Substitutions in a nanobody designed against Rhodococcus calpastatin

The target was calpastatin from an unclassified Rhodococcus: MEYDLQRFVDAQDPVWDTVRAELKTGRKSTHWMWFVFPQLAGLGRSVTAQHFGIADRVEAQMYLSHEVLGPRLRKAAAMVAKIADGTAADIFGYPDDLKLQSSMTLFAEVDPGIPVFGEVLQKYYDGKPDERTIDLLDD

The starting nanobody, numbered sequentially along its chain: QLQLVESGGGLVQAGGSLRLSCTASGSSIIMGWFRQGPGKEREFVAVIWVWINVPYYVDSVKGRFTISRDNAKNTLYLQMNSLKSEDTAVYYCAALRNSSTEDFDYWGKGTRVTVSS

Co-folded model of the target and the binder:
Amino acid sequence: MEYDLQRFVDAQDPVWDTVRAELKTGRKSTHWMWFVFPQLAGLGRSVTAQHFGIADRVEAQMYLSHEVLGPRLRKAAAMVAKIADGTAADIFGYPDDLKLQSSMTLFAEVDPGIPVFGEVLQKYYDGKPDERTIDLLDD
Amino acid sequence: QLQLVESGGGLVQAGGSLRLSCTASGSSIIMGWFRQGPGKEREFVAVIWVWINVPYYVDSVKGRFTISRDNAKNTLYLQMNSLKSEDTAVYYCAALRNSSTEDFDYWGKGTRVTVSS
């Protein structure tokens, strides 16, 4: 299995300042969910969802250990956890609110030692994981 | 409503080149090319995520095909070099206007490319 984490860096670099600004205001208004809060590839069918889908646990671990991507994901999740008002649907809209749940479930499962992913799940989803993600990881 | 009109298809010898164009009636966030060969399912060829200006290609065309866009003309291009008989297909332009769905919502009628040996 050949992993290409650079695809995420390349997609994020042009828009990273915009991502931070939107999270600070508590409202996502531009297109970045696929590659800022990635989910398992098996959850999406489109070319975009497949391209930015995380293939398996190994790629998710590499993502978290990546010197750029790991800190960015933790920062973005921490900003989401700190938004004062609104549901996930208010902040991200449908279906991006479901992608947030899937992404946070994935990374919480891969590294339980990083608490912010579970904190997002607790705040916006009553601590409930995305069962589709759990099922794909239990393969 | 977004309209996509392809042009530039034709008959070309193996090893040759052809440039496809797709003129869009408005803007979109993702544009791409798909193709359907005789007796085959429609398959992905190339995509460009417009707002980040990132292209992506199926492995079989990497190094031979180049996707690009003229923002002023709302026109998507596919430059096809070193053509092979396997590239024979109807080529479809596709677009996604906003991210509320994850699949391409708008499709052109297609332009036929025939590569003779």
């Amino acid at each position: 299995m050949e992993y290409d984490l650079q695809r995420f860096v390349d997609a994020q670099d042009p828009v990273w300042d915009t991502v931070r600004a939107e999270l600070k205001t508590g409202r996502k208004s531009t297109h970045w969910m696929w590659f800022v809060f990635p989910q398992l590839a098996g959850l999406g069918r489109s070319v975009t969802a497949q391209h930015f889908g995380i293939a398996d646990r190994v790629e998710a671990q590499m993502y978290l250990s990546h010197e750029v991507l790991g800190p960015r994901l933790r920062k973005a999740a921490a900003m989401v956890a700190k938004i004062a008002d609104g549901t996930a649907a208010d902040i991200f809209g449908y279906p991006d609110d479901l992608k947030l749940q899937s992404s946070m479930t994935l990374f919480a499962e891969v590294d339980p030692g990083i608490p912010v992913f579970g904190e997002v799940l607790q705040k916006y989803y009553d601590g409930k994981p995305d069962e589709r993600t759990i099922d794909l990881l239990d393969d | 409503q977004l309209q996509l009109v392809e042009s530039g298809g034709g008959l070309v010898q193996a090893g040759g080149s052809l440039r496809l164009s797709c003129t869009a009636s408005g803007s979109s966030i993702i544009m791409g090319w798909f193709r359907q060969g005789p007796g085959k399912e429609r398959e992905f060829v190339a995509v460009i995520w417009v707002w980040i200006n990132v292209p992506y290609y199926v492995d079989s065309v990497k190094g031979r095909f180049t996707i690009s866009r003229d923002n002023a003309k709302n026109t998507l291009y596919l430059q096809m070099n070193s053509l092979k008989s396997e590239d024979t297909a109807v080529y479809y332009c596709a677009a996604l206007r906003n991210s509320s769905t994850e699949d391409f919502d708008y499709w052109g009628k297609g332009t036929r490319v025939t590569v003779s040996s």

All structures, and every verdict on how a substitution affected binding, were computed rather than measured.

The first step changed the binder's tryptophan 49 to leucine in CDR2 and serine 100 to arginine in CDR3, and predicted affinity increased. Trp49 had hydrogen bonded to target Thr48 and lain against Thr48, His51 and Phe52, all in a helix. The smaller leucine kept only Phe52, but binder Tyr56 now bonded to Thr48, and binder Leu96 reached target Trp34. Position 100 only grazed the target either way, so a better fit against the helix was a plausible explanation, though neither substitution was tested alone. This variant became the template for further changes.

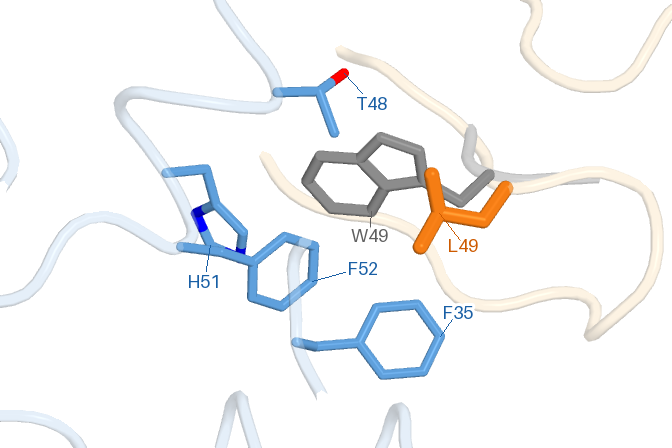
Tryptophan 49 to leucine beside target Phe35, Thr48, His51 and Phe52, with the old side chain gray, the new one orange and target residues blue. Only one of the repeated predictions is pictured each time, with dashes for its possible hydrogen bonds; some don't hold up in repeat predictions, and the text doesn't count them.

Step two changed isoleucine 29 to threonine in CDR1 and serine 99 to alanine in CDR3. The pair was predicted to be very harmful and was discarded. Ile29 had rested on target His31, while Ser99 had hydrogen bonded to that histidine and touched Trp34. The variant could not be placed reliably on the target, leaving the cause unclear.

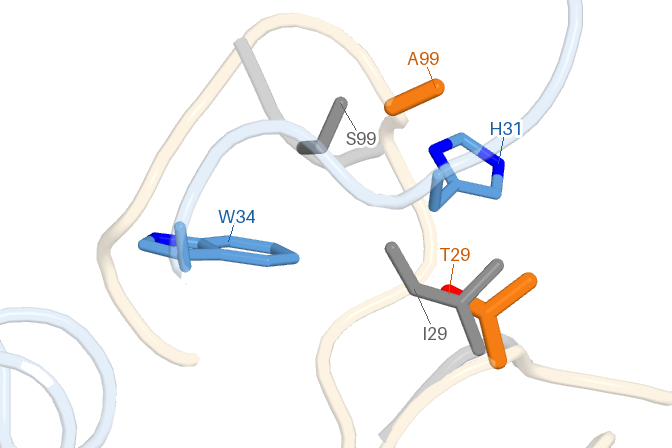
Serine 99 to alanine and isoleucine 29 to threonine, overlaid on the template's pose near target His31 and Trp34.

Next came isoleucine 30 to leucine and isoleucine 52 to phenylalanine, and predicted affinity decreased sharply. In the template, which was retained, Ile30 met target Trp34 and Thr48, and Ile52 fitted against target Ala11, Pro14 and Phe35. No dependable complex emerged for the variant. Both replacements were hydrophobic, which suggested that shape or size mattered at one or both sites.

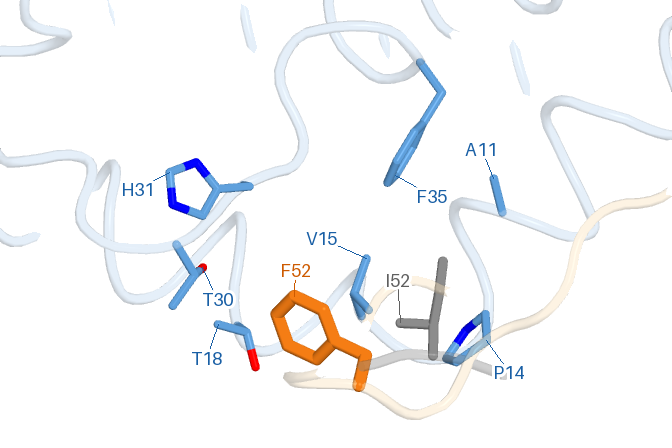
Isoleucine 52 to phenylalanine among target residues including Ala11, Pro14, Val15 and Phe35.

Step four combined isoleucine 30 to valine, leucine 49 to tryptophan, arginine 100 to lysine and aspartate 103 to glutamate. This set was predicted to impair binding and was dropped. Trp49 recovered its hydrogen bond to target Thr48 as binder Tyr56 lost its own, hinting that the two competed for one partner. The shorter Val30 lost target Trp34 and only brushed Thr48, and binder Phe34 came away from target Val47. A new salt bridge from Glu103 to target Arg45 apparently did not compensate.

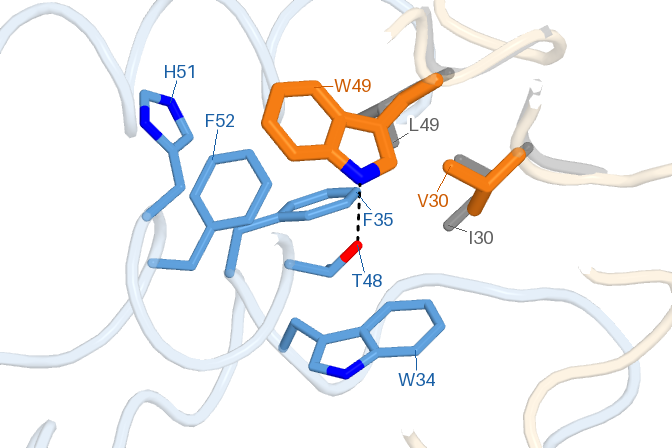
Leucine 49 to tryptophan and isoleucine 30 to valine, with target Trp34, Phe35, Thr48, His51 and Phe52.

Step five changed isoleucine 29 to leucine, valine 47 to glycine, serine 99 to glycine and arginine 100 to lysine. Together they were predicted to be helpful, and all four entered the template. Leu29 stayed on target His31, whereas the other three new residues made no lasting contact. Ser99's hydrogen bond disappeared, as did some packing against target Trp34 and Phe35. In exchange, binder Val54 met target Ala11, binder Tyr56 settled against target Thr48, and binder Lys62 formed a salt bridge with target Asp4. Since these gains lay at unchanged positions, the benefit may have been indirect.

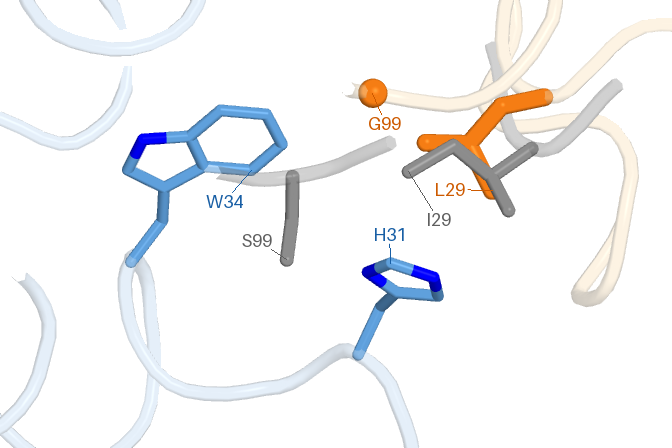
Isoleucine 29 to leucine and serine 99 to glycine near target His31 and Trp34.

Step six, tyrosine 56 to phenylalanine just beyond CDR2, was predicted to improve binding. Removing the hydroxyl cost the hydrogen bond to target Thr48, but the ring still lay on Thr48 and His51 and added target Val47. That helical face seemed to suit a wholly nonpolar ring. Elsewhere, binder Trp51 regained target Phe35, and binder Glu102 gained packing and a hydrogen bond with target Trp34 while losing its backbone bond to Ser46. The recent Val54 and Lys62 contacts also vanished. Phe56 was carried forward.

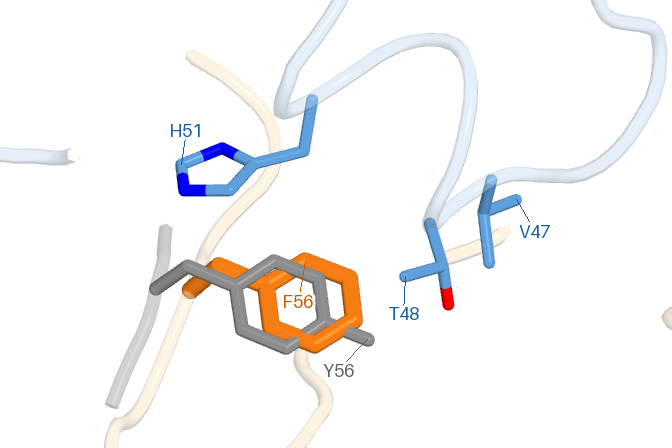
Tyrosine 56 to phenylalanine against target Val47, Thr48 and His51.

With glutamate 102 to aspartate in CDR3, the seventh step, predicted affinity decreased. Glu102 had hydrogen bonded to target Trp34 and Ser46, packed against both, and formed a salt bridge with target Lys99. Aspartate kept the salt bridge and touched Ser46, but lost both hydrogen bonds and the Trp34 packing. It has the same charge with one less methylene, so reach was the likely problem. The template kept glutamate.

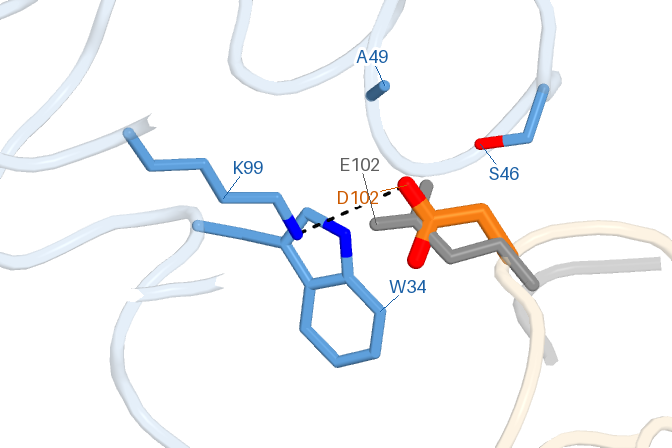
Glutamate 102 to aspartate, with target Trp34, Ser46, Ala49 and Lys99.

Step eight introduced leucine 29 to serine, leucine 49 to tyrosine, asparagine 98 to glutamine and glutamate 102 to isoleucine. It was predicted to impair binding severely and was not kept. The leucines had touched target His31 and Phe52 respectively, while Asn98 had only skimmed His31. Isoleucine could supply neither Glu102's hydrogen bonds nor its charge, but with four substitutions and no trustworthy structure, it was only one suspect.

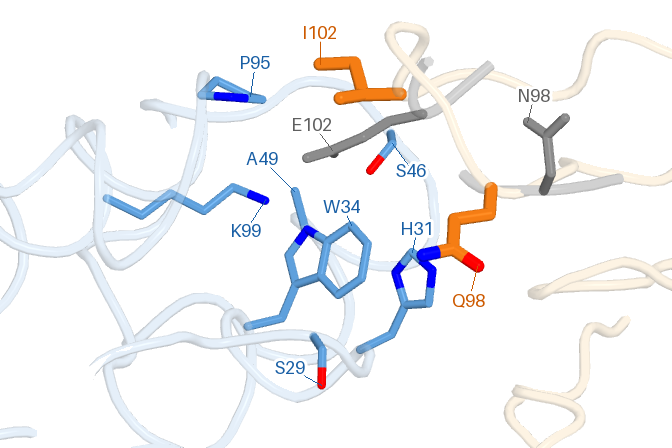
Glutamate 102 to isoleucine and asparagine 98 to glutamine, with target residues including His31, Trp34, Ser46 and Lys99.

The ninth step changed leucine 29 to isoleucine, leucine 49 to tryptophan, tryptophan 51 to aspartate and phenylalanine 56 to tyrosine, a combination predicted to be harmful. The binder shifted, with Trp49 spreading across target His31, Trp34, Phe35, Thr48 and Phe52. Asp51 hydrogen bonded to target His31 but lacked Trp51's contact with Phe35, and Tyr56 bonded to Thr48 again. Binder Ile30 lost its packing, and binder Ile52 traded target Ala11 for Val15 and Thr30. The added hydrogen bonds seemed not to repay the altered fit, and the template stood.

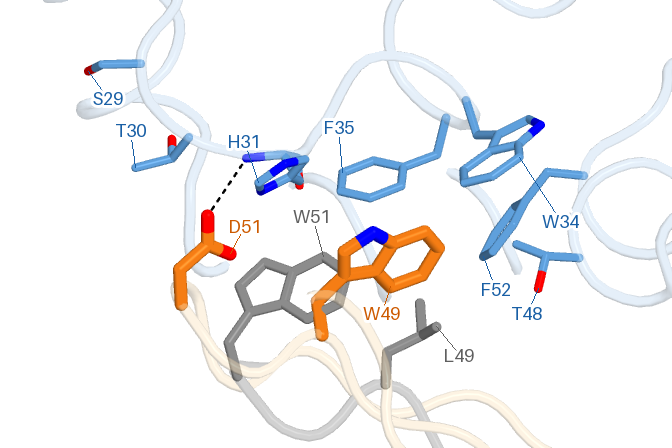
Leucine 49 to tryptophan and tryptophan 51 to aspartate, with target residues including Thr30, His31, Trp34, Phe35 and Phe52.

Step ten paired leucine 29 to asparagine with glutamate 102 to isoleucine. Predicted affinity decreased greatly, and neither was adopted. With no reliable complex to inspect, the cause could have been a polar residue replacing the leucine on target His31, the loss of glutamate's bonds to target Trp34, Ser46 and Lys99, or both.

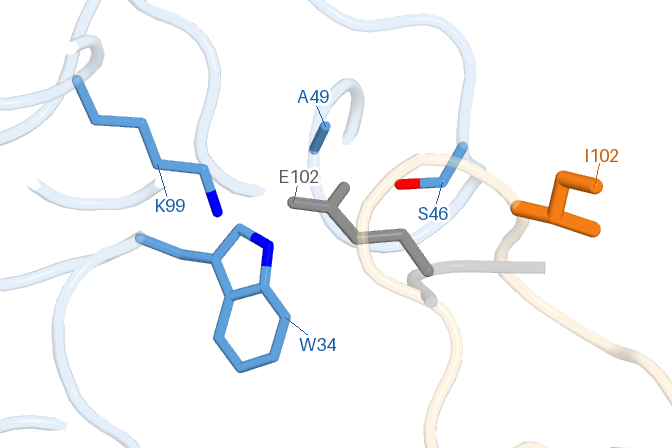
Glutamate 102 to isoleucine beside target Trp34, Ser46, Ala49 and Lys99.

Phenylalanine 56 to serine and asparagine 98 to leucine made up step eleven, which was predicted to be highly harmful. The variant had no convincing position on the target and was set aside. Phe56 had covered target Val47, Thr48 and His51, whereas Asn98 had hardly reached His31. Losing the ring was therefore the likelier cause, although the substitutions were not separated.

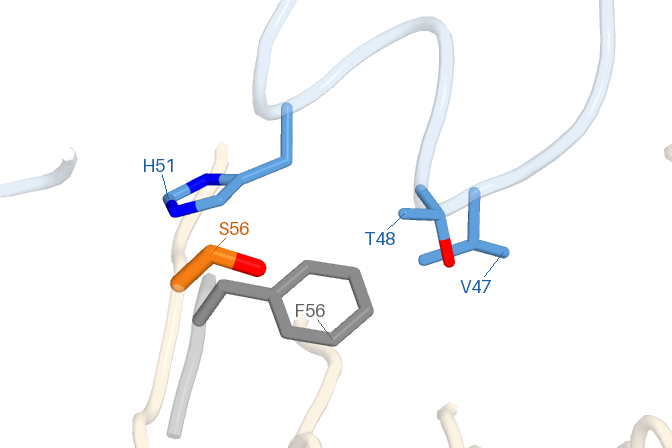
Phenylalanine 56 to serine, with target Val47, Thr48 and His51.

Step twelve changed glycine 47 to valine, just before CDR2, and lysine 100 to serine, restoring two starting residues. This was predicted to be helpful and gave a new template. Binder Val47 made glancing contact with the target's own Val47, and position 100 still had no stable partner. Binder Trp51 gained target Trp34, while binder Ile30 and Phe104 lost packing against target Thr48 and Val47 respectively. These mixed changes did not clearly explain the gain.

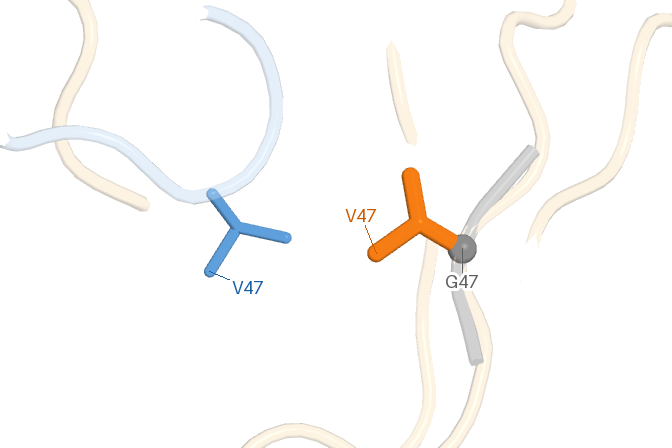
The binder's glycine 47 to valine, next to target Val47.

In step thirteen, isoleucine 30 to serine and tryptophan 51 to tyrosine were predicted to impair binding. Tyr51 preserved the packing on target His31 and the hydrogen bond to its backbone, but no longer reached Trp34 or Phe35. Ser30 gave up contacts that were already faint. The smaller ring at 51 looked the more probable cause, and both substitutions were dropped.

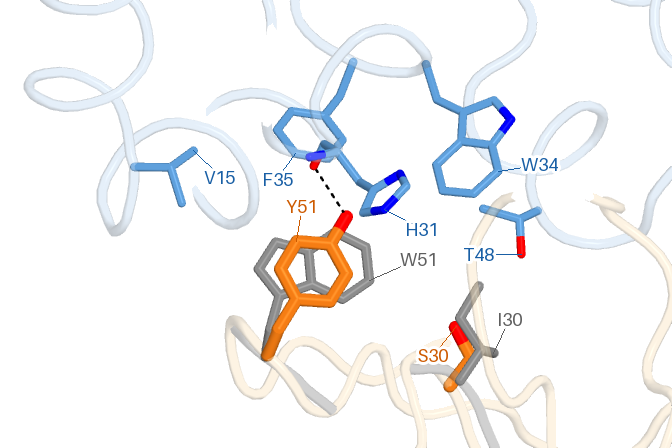
Tryptophan 51 to tyrosine and isoleucine 30 to serine, with target Val15, His31, Trp34, Phe35 and Thr48.

Step fourteen changed only tryptophan 51 to serine, and predicted affinity decreased steeply. Serine made no persistent contact where tryptophan had bonded to the backbone of target His31 and lain against His31, Trp34 and Phe35. An indole offers both a broad flat surface and a hydrogen bond donor, which probably suited this aromatic loop. Trp51 stayed in the template.

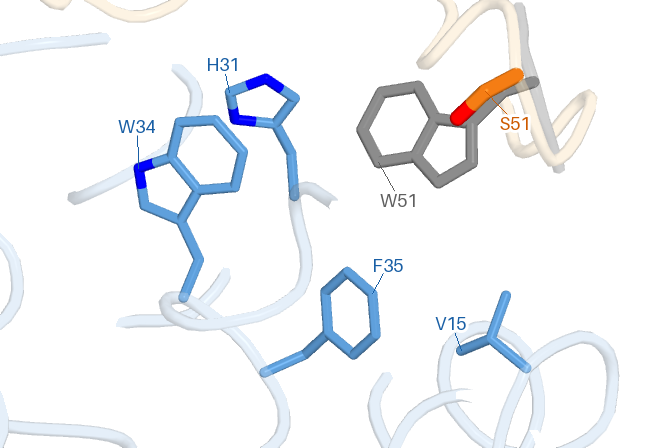
Tryptophan 51 to serine among target Val15, His31, Trp34 and Phe35.

Step fifteen combined leucine 29 to phenylalanine, leucine 49 to aspartate, isoleucine 52 to valine and phenylalanine 56 to histidine. It was predicted to be very harmful and was rejected. No credible arrangement was found. Judging from the template, it put a charge beside target Phe52, shortened the side chain facing Ala11, Pro14 and Phe35, and altered the partners of His31 and Val47. Any of these could have contributed.

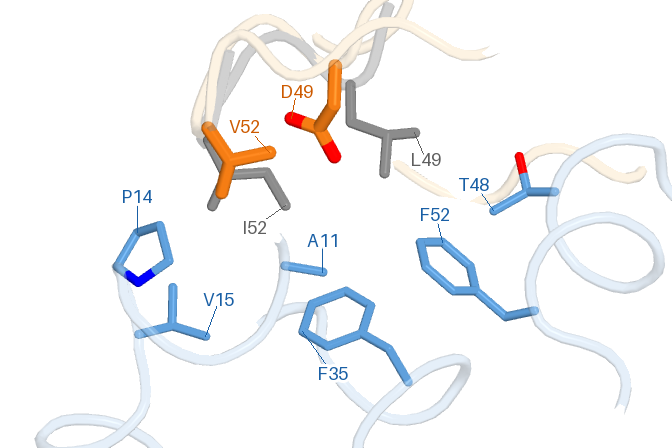
Isoleucine 52 to valine and leucine 49 to aspartate, overlaid on the template's pose with target residues including Ala11, Pro14, Phe35 and Phe52.

Step sixteen changed valine 47 to tryptophan, leucine 49 to lysine, phenylalanine 56 to tryptophan and glycine 99 to arginine. The set was predicted to impair binding greatly, leaving the template unchanged. The first three positions had faced the target's helical stretch from Val47 to Phe52, and Gly99 had just brushed target His31. Every replacement was larger and two were charged, so crowding or buried charge was plausible, but the modelled complex was too uncertain to tell.

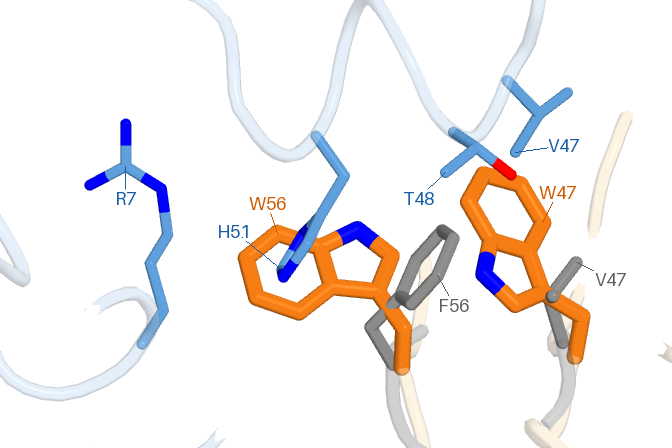
Phenylalanine 56 to tryptophan and valine 47 to tryptophan, overlaid on the template's pose with target Arg7, Val47, Thr48 and His51.

The best design overall was the template from step twelve: QLQLVESGGGLVQAGGSLRLSCTASGSSLIMGWFRQGPGKEREFVAVILVWINVPFYVDSVKGRFTISRDNAKNTLYLQMNSLKSEDTAVYYCAALRNGSTEDFDYWGKGTRVTVSS

It carried isoleucine 29 to leucine, tryptophan 49 to leucine, tyrosine 56 to phenylalanine and serine 99 to glycine. It was predicted to bind far better than the starting nanobody, and its interface was modelled with confidence.

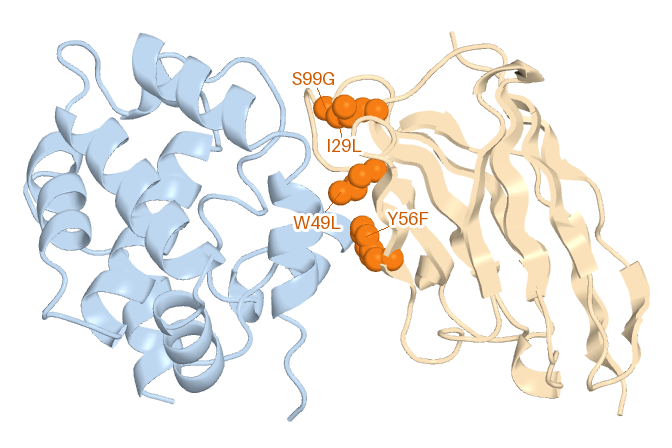
The whole final complex, with the target pale blue, the binder pale orange and side chains that differ from the start as orange spheres.

For this target, the predictions favored three binder residues most clearly, each supported by a single substitution. Position 51 preferred tryptophan, spanning target His31, Trp34 and Phe35 and bonding to the His31 backbone. Position 56 preferred phenylalanine's nonpolar ring against target Val47, Thr48 and His51. Position 102 preferred glutamate, an acid long enough to bond with target Trp34 and Ser46 while pairing with Lys99.

On the weaker evidence of combined substitutions, they also favored medium-sized aliphatic residues: Leu29 on target His31, Leu49 on target Phe52, and Ile52 against target Ala11, Pro14 and Phe35. The binder's framework residues Phe34 and Phe44, never varied, completed the interface at target Val47. The predictions argued against shrinking positions 51 or 102, and against combinations that made 29 polar, put bulk or charge at 49, resized 52 or removed the ring at 56. An extra hydrogen bond or salt bridge did not ensure higher predicted affinity when packing was lost elsewhere.